The target is a DUF4183 domain-containing protein from Bacillales.

Target sequence: MVNHRNHRKIERQCACDCEDRFTWPRIKAIAVSSIPPPPVNFPDGTIIPTINRYFYIVTSDINLTNGATLAVSQFWDDNGNPATEFMIFNPNGYVNLYINAVMQEGGIYTLTPTSLTLSPDNSTIYRGTPIIIESLGFSTK

Starting minibinder: GFEEDKERLRQYIQSLIDQLERAGYKRPLRFFKRLLRQLEKVEDPLQLVTLQYKVLEVAQHFAGFFEEINQ

Computed backbone of the complex, before any changes:
Amino acid sequence: MVNHRNHRKIERQCACDCEDRFTWPRIKAIAVSSIPPPPVNFPDGTIIPTINRYFYIVTSDINLTNGATLAVSQFWDDNGNPATEFMIFNPNGYVNLYINAVMQEGGIYTLTPTSLTLSPDNSTIYRGTPIIIESLGFSTK
Amino acid sequence: GFEEDKERLRQYIQSLIDQLERAGYKRPLRFFKRLLRQLEKVEDPLQLVTLQYKVLEVAQHFAGFFEEINQ
Repeated sequence: MVNHRNHRKIERQCACDCEDRFTWPRIKAIAVSSIPPPPVNFPDGTIIPTINRYFYIVTSDINLTNGATLAVSQFWDDNGNPATEFMIFNPNGYVNLYINAVMQEGGIYTLTPTSLTLSPDNSTIYRGTPIIIESLGFSTK
Repeated sequence: GFEEDKERLRQYIQSLIDQLERAGYKRPLRFFKRLLRQLEKVEDPLQLVTLQYKVLEVAQHFAGFFEEINQ
């Protein structure tokens, strides 16, 4: 069975379970799996997720040789409005950065409420590349 | 309680790391090693749940590697 699903396929949802129940892609348990299932015992069912997403379709090539900084005003929020602030949830939250649907390591970028800074790298982000920032926060009710 | 739950998550992450190391997958390995370091700084149950969500999301992102390993 081939399970190289492209993250561009519609069957793989990009939502986390923080807003609504979402279905992980149908990745079957293989009978010979040696991995225990992930811990399923969450402390309680009263944990409230909050998710903010920000979208930017690169308008001109970004050369990363000396790093790059993108202003929050270049991004659009989930409502299709220009973003005015990247919401960052501390201490109970985390951020995901996707460039061309590829999750980026947390050590190669820094996010502030006003900017995304990418560390130097020998690469270019080409015009038309989607950059997605997903910021998640968790609280108890 | 909390220490038991933290230890379960540590063992889960370490199991994924071990599989990736044996298979030679380097990129996903860096993600899980970072998560393991972050786990050691977790001090309360809400922080632990937050990190557990991140671990599961990262694991799902790299699910294809684990499916190949465990075929």

All structures and binding effects described here are computed predictions, not measurements.

Q: With the starting design as the parent sequence, what does L16M/T50Y/Y53T do?

A: It is predicted to weaken binding greatly. Originally, L16 in helix 1 rests on target I35, while T50 and Y53 in helix 3 share target F138. Swapping their small and large side chains may spoil that fit, but the candidate cannot be placed reliably, so its contacts are unknown.

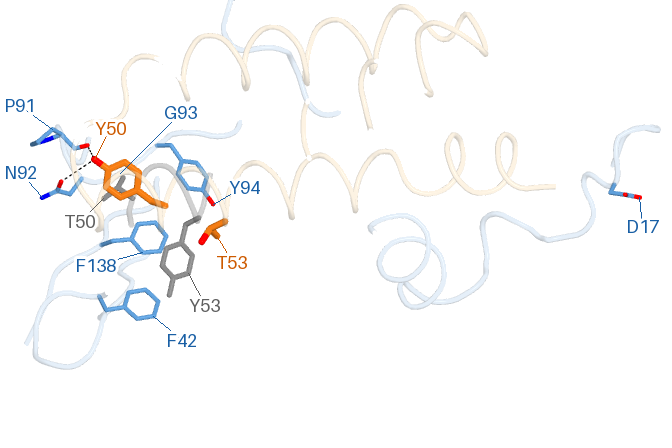
T50Y/Y53T near target N92, G93 and F138, with old side chains gray, new ones orange and target residues blue. Each close-up shows one of several predicted models, with close polar atoms joined by dashes; only those that persist from model to model count as bonds in the text.

Q: How does R8E/F31Y/Q47Y, with one substitution per helix, fare?

A: Predicted affinity is far lower. E8 and Y47 settle against target P39 and P91, and Y31 adds hydrogen bonds to the target backbone at M103 and E105. However, the binder shifts, and its R27 and V58 lose target M103, which may outweigh those gains.

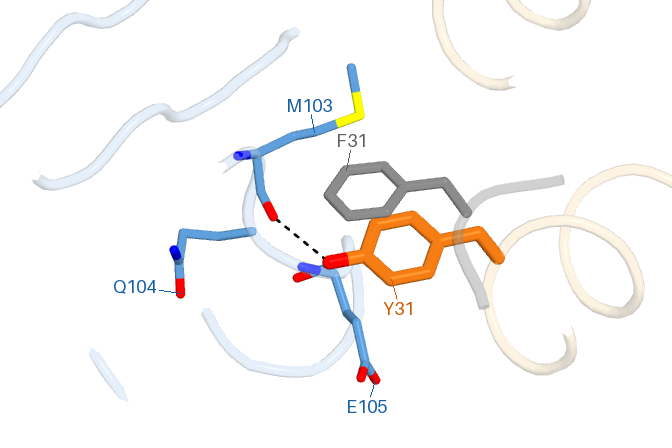
F31Y beside target M103, Q104 and E105.

Q: What about H61Y alone, in helix 3?

A: This substitution is predicted to strengthen binding and joins the parent sequence. Both rings lie against target M103 and hydrogen-bond to its backbone, while binder V58 loses that residue as the pose adjusts. The longer tyrosine may fit better, though the contacts do not establish why.

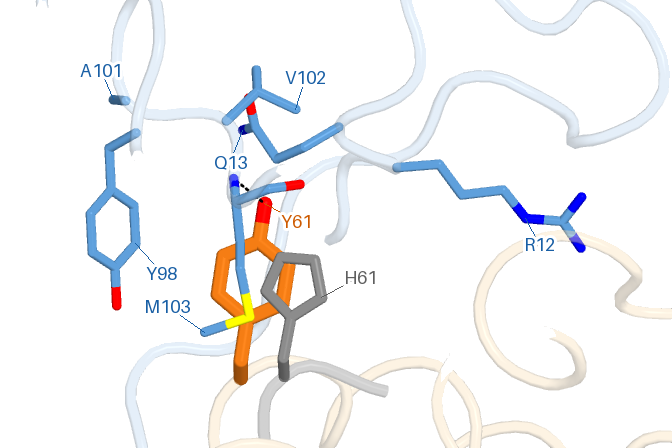
H61Y among target Y98, V102 and M103.

Q: What happens when L56Q puts a polar side chain in helix 3?

A: Predicted affinity hardly moves, and the parent sequence stays. Leucine leans on target P37, whereas glutamine only grazes P38. Binder Y12 gains contact with target I35, perhaps compensating.

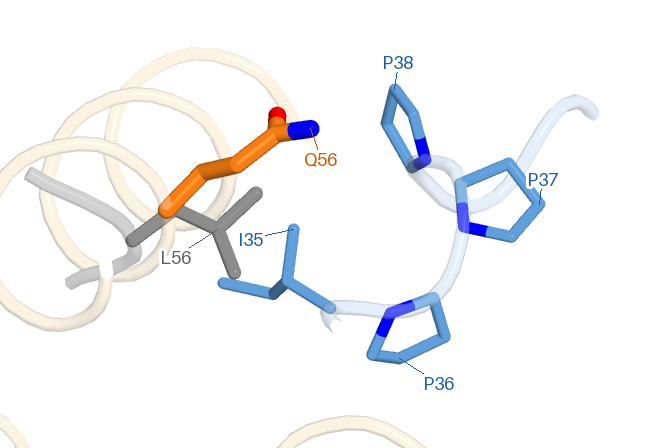
L56Q alongside target I35 through P38.

Q: And R27M, in helix 2?

A: It is computed to be neutral and is not kept. Methionine cannot make arginine's hydrogen bond to the target's M103 backbone, suggesting that bond is dispensable here. Meanwhile, the salt bridge to target E105 passes from binder R30 to R34.

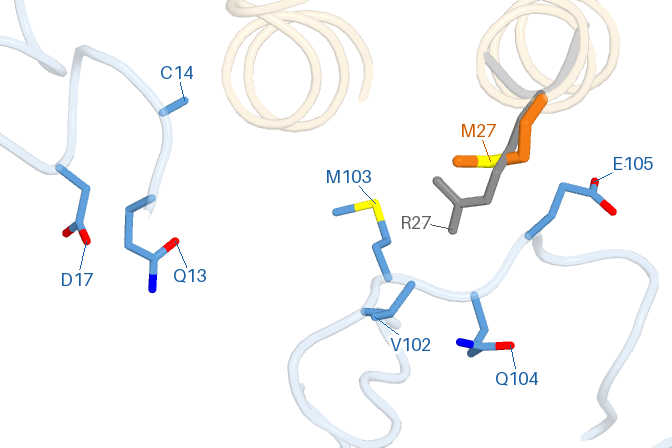
R27M near target M103 and E105.

Q: What comes of F31W/F65V, in helices 2 and 3?

A: The pair is expected to reduce affinity sharply. W31 covers target M103 through E105 as phenylalanine does, and neither side chain at binder position 65 holds a lasting contact. Binder R30 stops packing against target E105, so tryptophan's bulk may be disruptive, but its effect is not isolated.

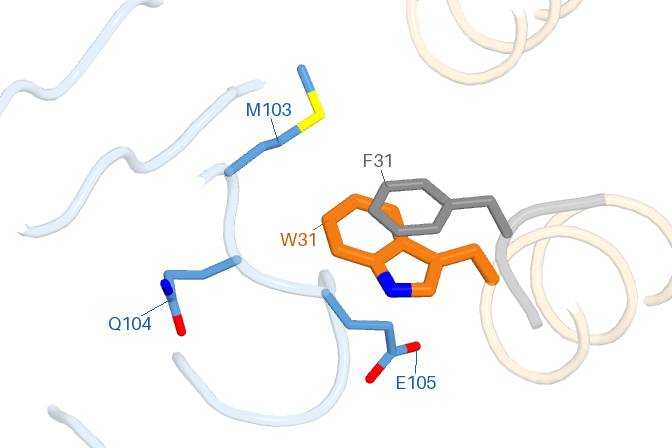
F31W with target M103, Q104 and E105.

Q: Where does Y25W/K26H/F66T lead?

A: Predicted affinity is lower. W25, in the binder's loop, reaches target R26 and I27, while binder H26 stays clear. In helix 3, F66T trades target V32 for I27 and K28, including a backbone hydrogen bond. The accompanying shift takes binder Y12 off target P38, a possible cost.

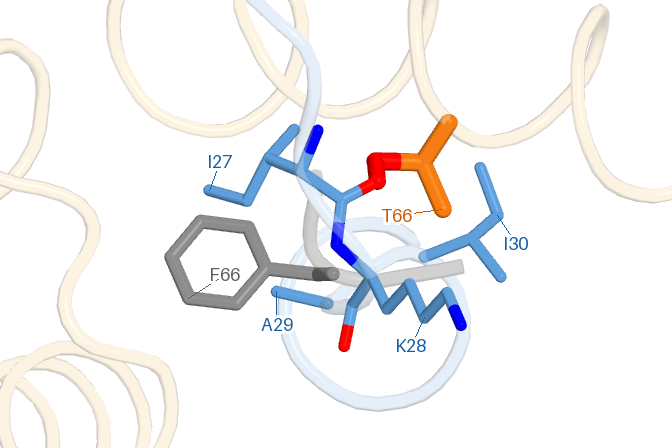
F66T near target I27 and K28, with the old binder laid onto the new pose.

Q: How about the acidic pair Y25E/E67D?

A: It is computed to be unfavorable. E25 gains contact with target I27, but in helix 3, E67D gives up a salt bridge to target K28 and packing against I30. Aspartate may be too short to reach.

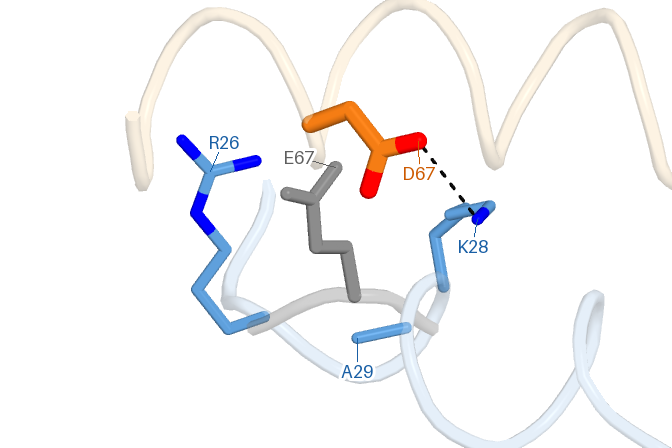
E67D near target R26 and K28, with the old binder superimposed on the new pose.

Q: What does L16K/Q52R/E57D do across helices 1 and 3?

A: It is expected to enhance affinity, and all three enter the parent sequence. Where Q52 hydrogen-bonds to the target backbone at P39, R52 bonds at P37 and P38 and lies along P37 through V40. Arginine plausibly suits a proline-rich stretch, which offers carbonyls but few donors.

D57 preserves hydrogen bonds to target Y94 and N96, and K16 trades leucine's contact with target V32 for a light brush with S34 and I35. Binder D5 and Y12 gain bonds to the target backbone at N41 and I35. No single substitution can claim the credit.

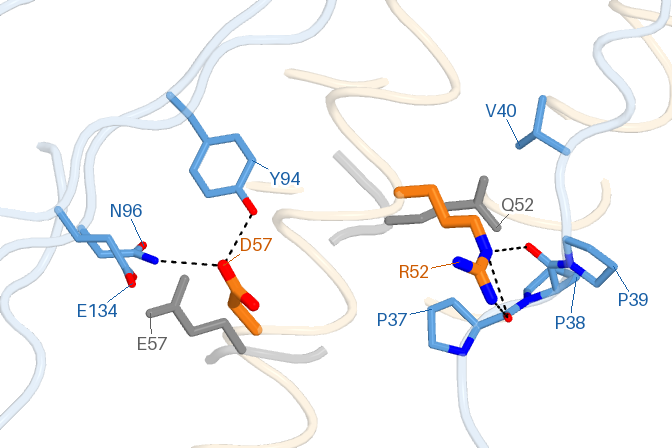
Q52R/E57D with target P37 through V40, Y94, N96 and E134.

Q: What if L56Q/F65V is now applied to helix 3?

A: Predicted affinity is higher, and both are carried forward. Q56 retains leucine's contact with target P37, V65 drops phenylalanine's faint touch on target I27, and binder R52 loses target P39. These contacts do not explain the gain. The earlier neutrality of L56Q points toward F65V, but the parent sequence has changed since.

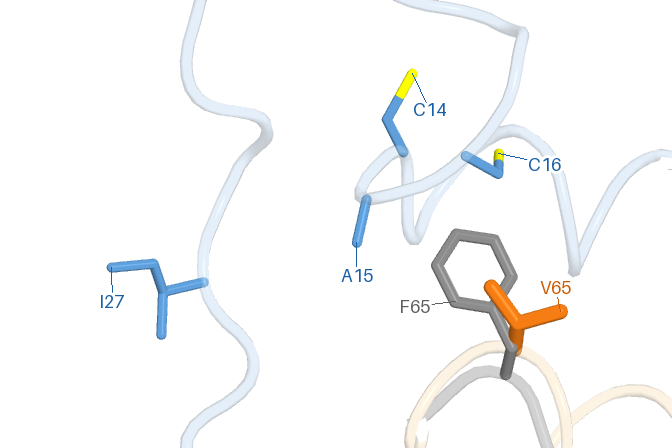
F65V near target C16 and I27.

Q: What follows from shrinking two helix 3 residues with L46G/F62V?

A: The candidate is computed to be strongly unfavorable. L46 nestles against target N92, F138 and T140, whereas glycine merely skims F42 and N92. V62 adds only a glancing contact with target V32. Lost hydrophobic packing and a less stable helix are plausible causes.

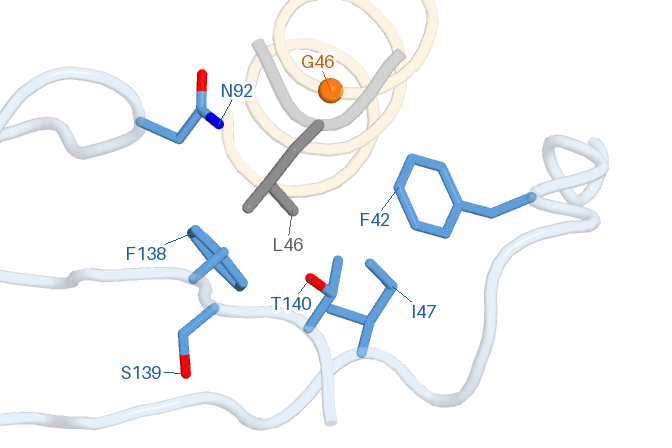
L46G facing target N92, F138 and T140.

Q: How does lysine compare with arginine in R34K/R52K?

A: Predicted affinity is about the same, so the arginines stay. Contact with target G106 loosens at K34, in helix 2. K52 loses the backbone hydrogen bonds but still lies on target P37 and V40, suggesting that a long, positive side chain suffices.

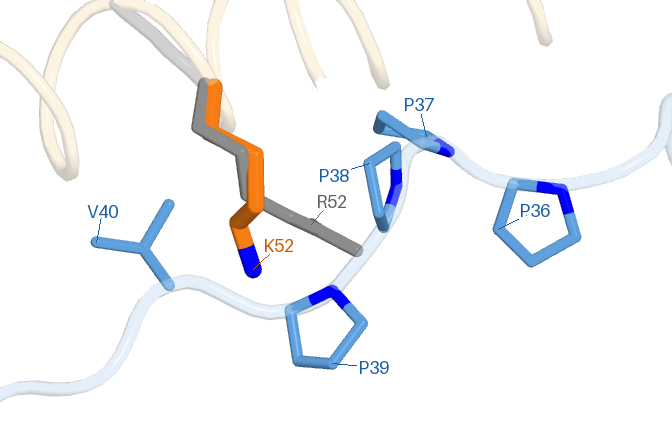
R52K along target P36 through V40.

Q: What does removing a charge through E68Q do?

A: No real change in affinity is expected, and it is set aside. Near the end of helix 3, E68 only brushes target R12, Q13 and K28. Glutamine makes no stable contact, so there is apparently little to lose.

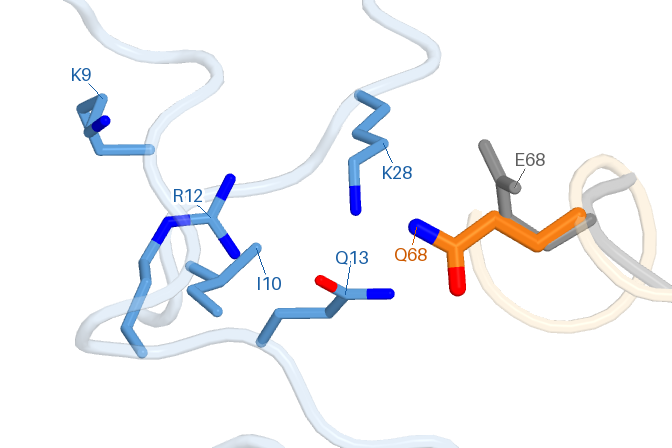
E68Q near target R12, Q13 and K28.

Q: And D5N/Y25F, in helix 1 and the following loop?

A: The pair is computed to be neutral, leaving the parent sequence intact. N5 keeps target V40 but loses the hydrogen bond to N41, and the ring at binder position 25 moves from target C16 to R12. Neither original contact seems essential.

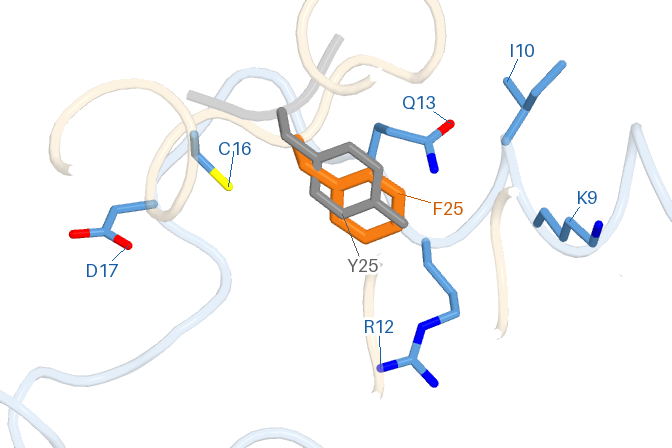
Y25F near target R12 and C16.

Q: What is the effect of Y12V/K16V/L46S?

A: It is predicted to weaken binding severely. In helix 1, Y12 spans target I35 through P38 and hydrogen-bonds to the I35 backbone, while neither new valine engages the target. S46 retains only a trace of contact with target N92. Two anchors probably fail together, though their shares cannot be separated.

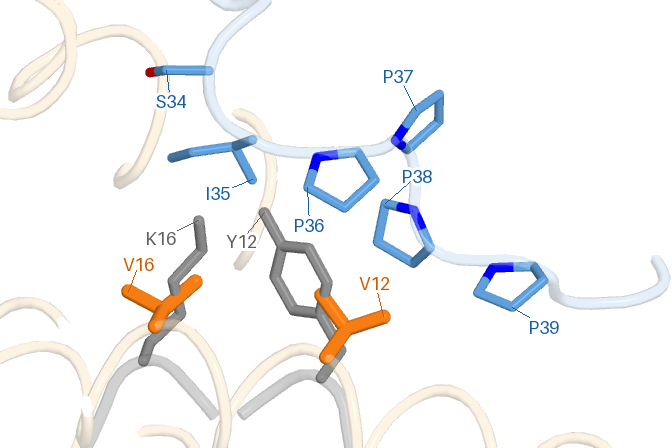
Y12V/K16V beside target S34 through P39.

Q: How do the larger side chains of A23H/V55W/E68Y fare?

A: They are expected to reduce affinity. Binder position 23 remains off the interface, and Y68 finds target H4. In helix 3, W55 loses valine's contact with target P37, and the shifted binder's Y12 releases target I35. A looser hold on this target loop may be responsible.

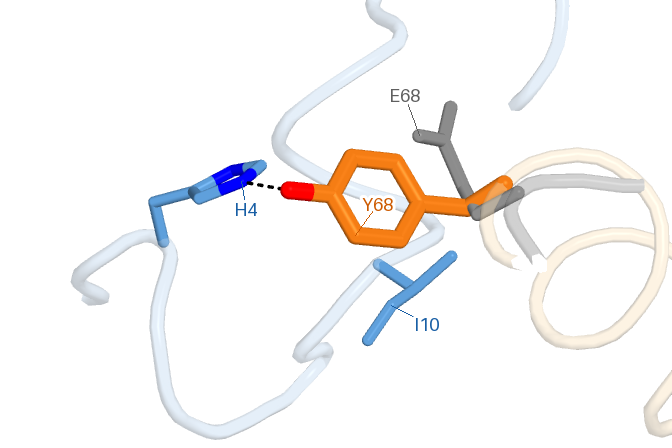
E68Y near target H4 and I10, with the old binder overlaid on the new pose.

Q: What about D5S/T50I/Q56M?

A: Predicted affinity is essentially unchanged, and none is retained. S5 loses the bond to target N41, M56 stays on target P37, and I50 adds target Y94 to threonine's contacts. Binder L46 exchanges target N92 and F138 for I47, so gains and losses may cancel.

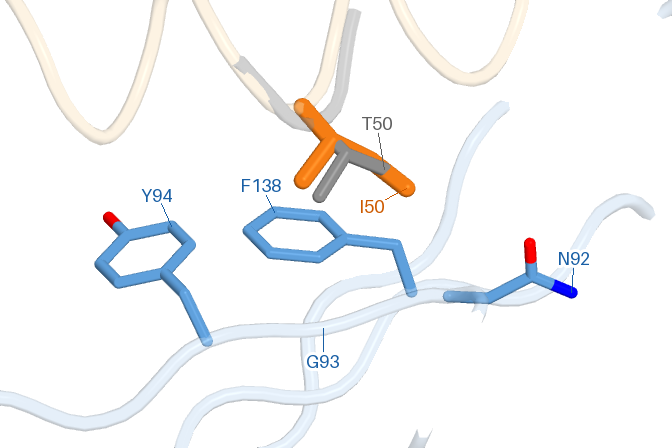
T50I against target N92, G93, Y94 and F138.

Q: How does F31M/G64L, in helices 2 and 3, compare?

A: It is expected to leave affinity much as it is and is not adopted. M31 holds target M103 and E105 but not Q104, and L64 lacks glycine's slight touch on target V32. A flexible hydrophobic chain can apparently replace the ring.

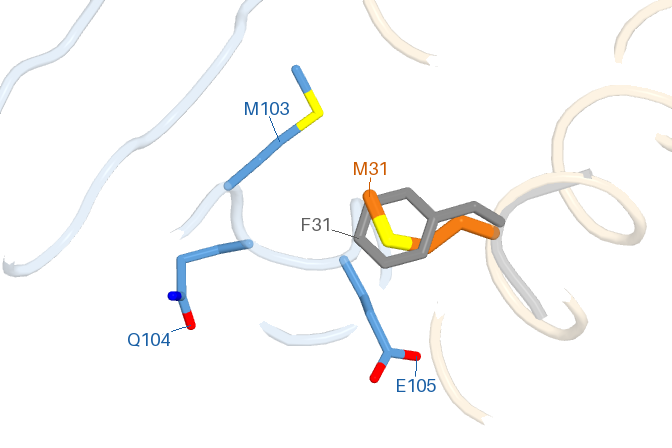
F31M next to target M103, Q104 and E105.

The best design overall carries L16K/Q52R/L56Q/E57D/H61Y/F65V, and its predicted affinity is far higher than that of the start.

Final sequence: GFEEDKERLRQYIQSKIDQLERAGYKRPLRFFKRLLRQLEKVEDPLQLVTLRYKVQDVAQYFAGVFEEINQ

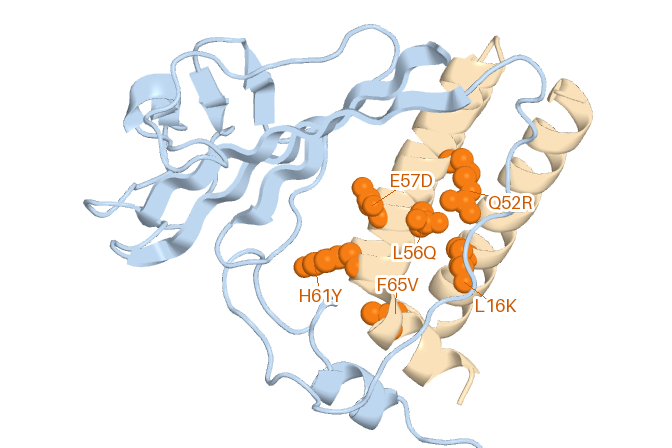
The final complex, with the target pale blue, the binder pale orange and side chains that differ from the start as orange spheres.

The predictions favor a binder that holds three target surfaces. Along the target's proline-rich loop, I35 through V40, they favor tyrosine at binder position 12, a compact valine at 55 and a long, positive residue at 52, while 56 accepts glutamine or methionine. Around target Y94 and F138, they favor a hydrophobic leucine at binder position 46, threonine or isoleucine at 50, tyrosine at 53 and a hydrogen-bond acceptor such as aspartate at 57. At target M103 through E105, they favor tyrosine at binder position 61 and phenylalanine or methionine at 31.

Only H61Y shows its predicted benefit in isolation, so the other preferences are inferred from contacts and combined substitutions. With that caution, the predictions argue against shrinking binder residues 12, 46 or 53, putting large rings at 50 or 55, using tyrosine or tryptophan at 31, or trimming F66 or E67. They also discourage chasing new peripheral contacts at the expense of these three surfaces.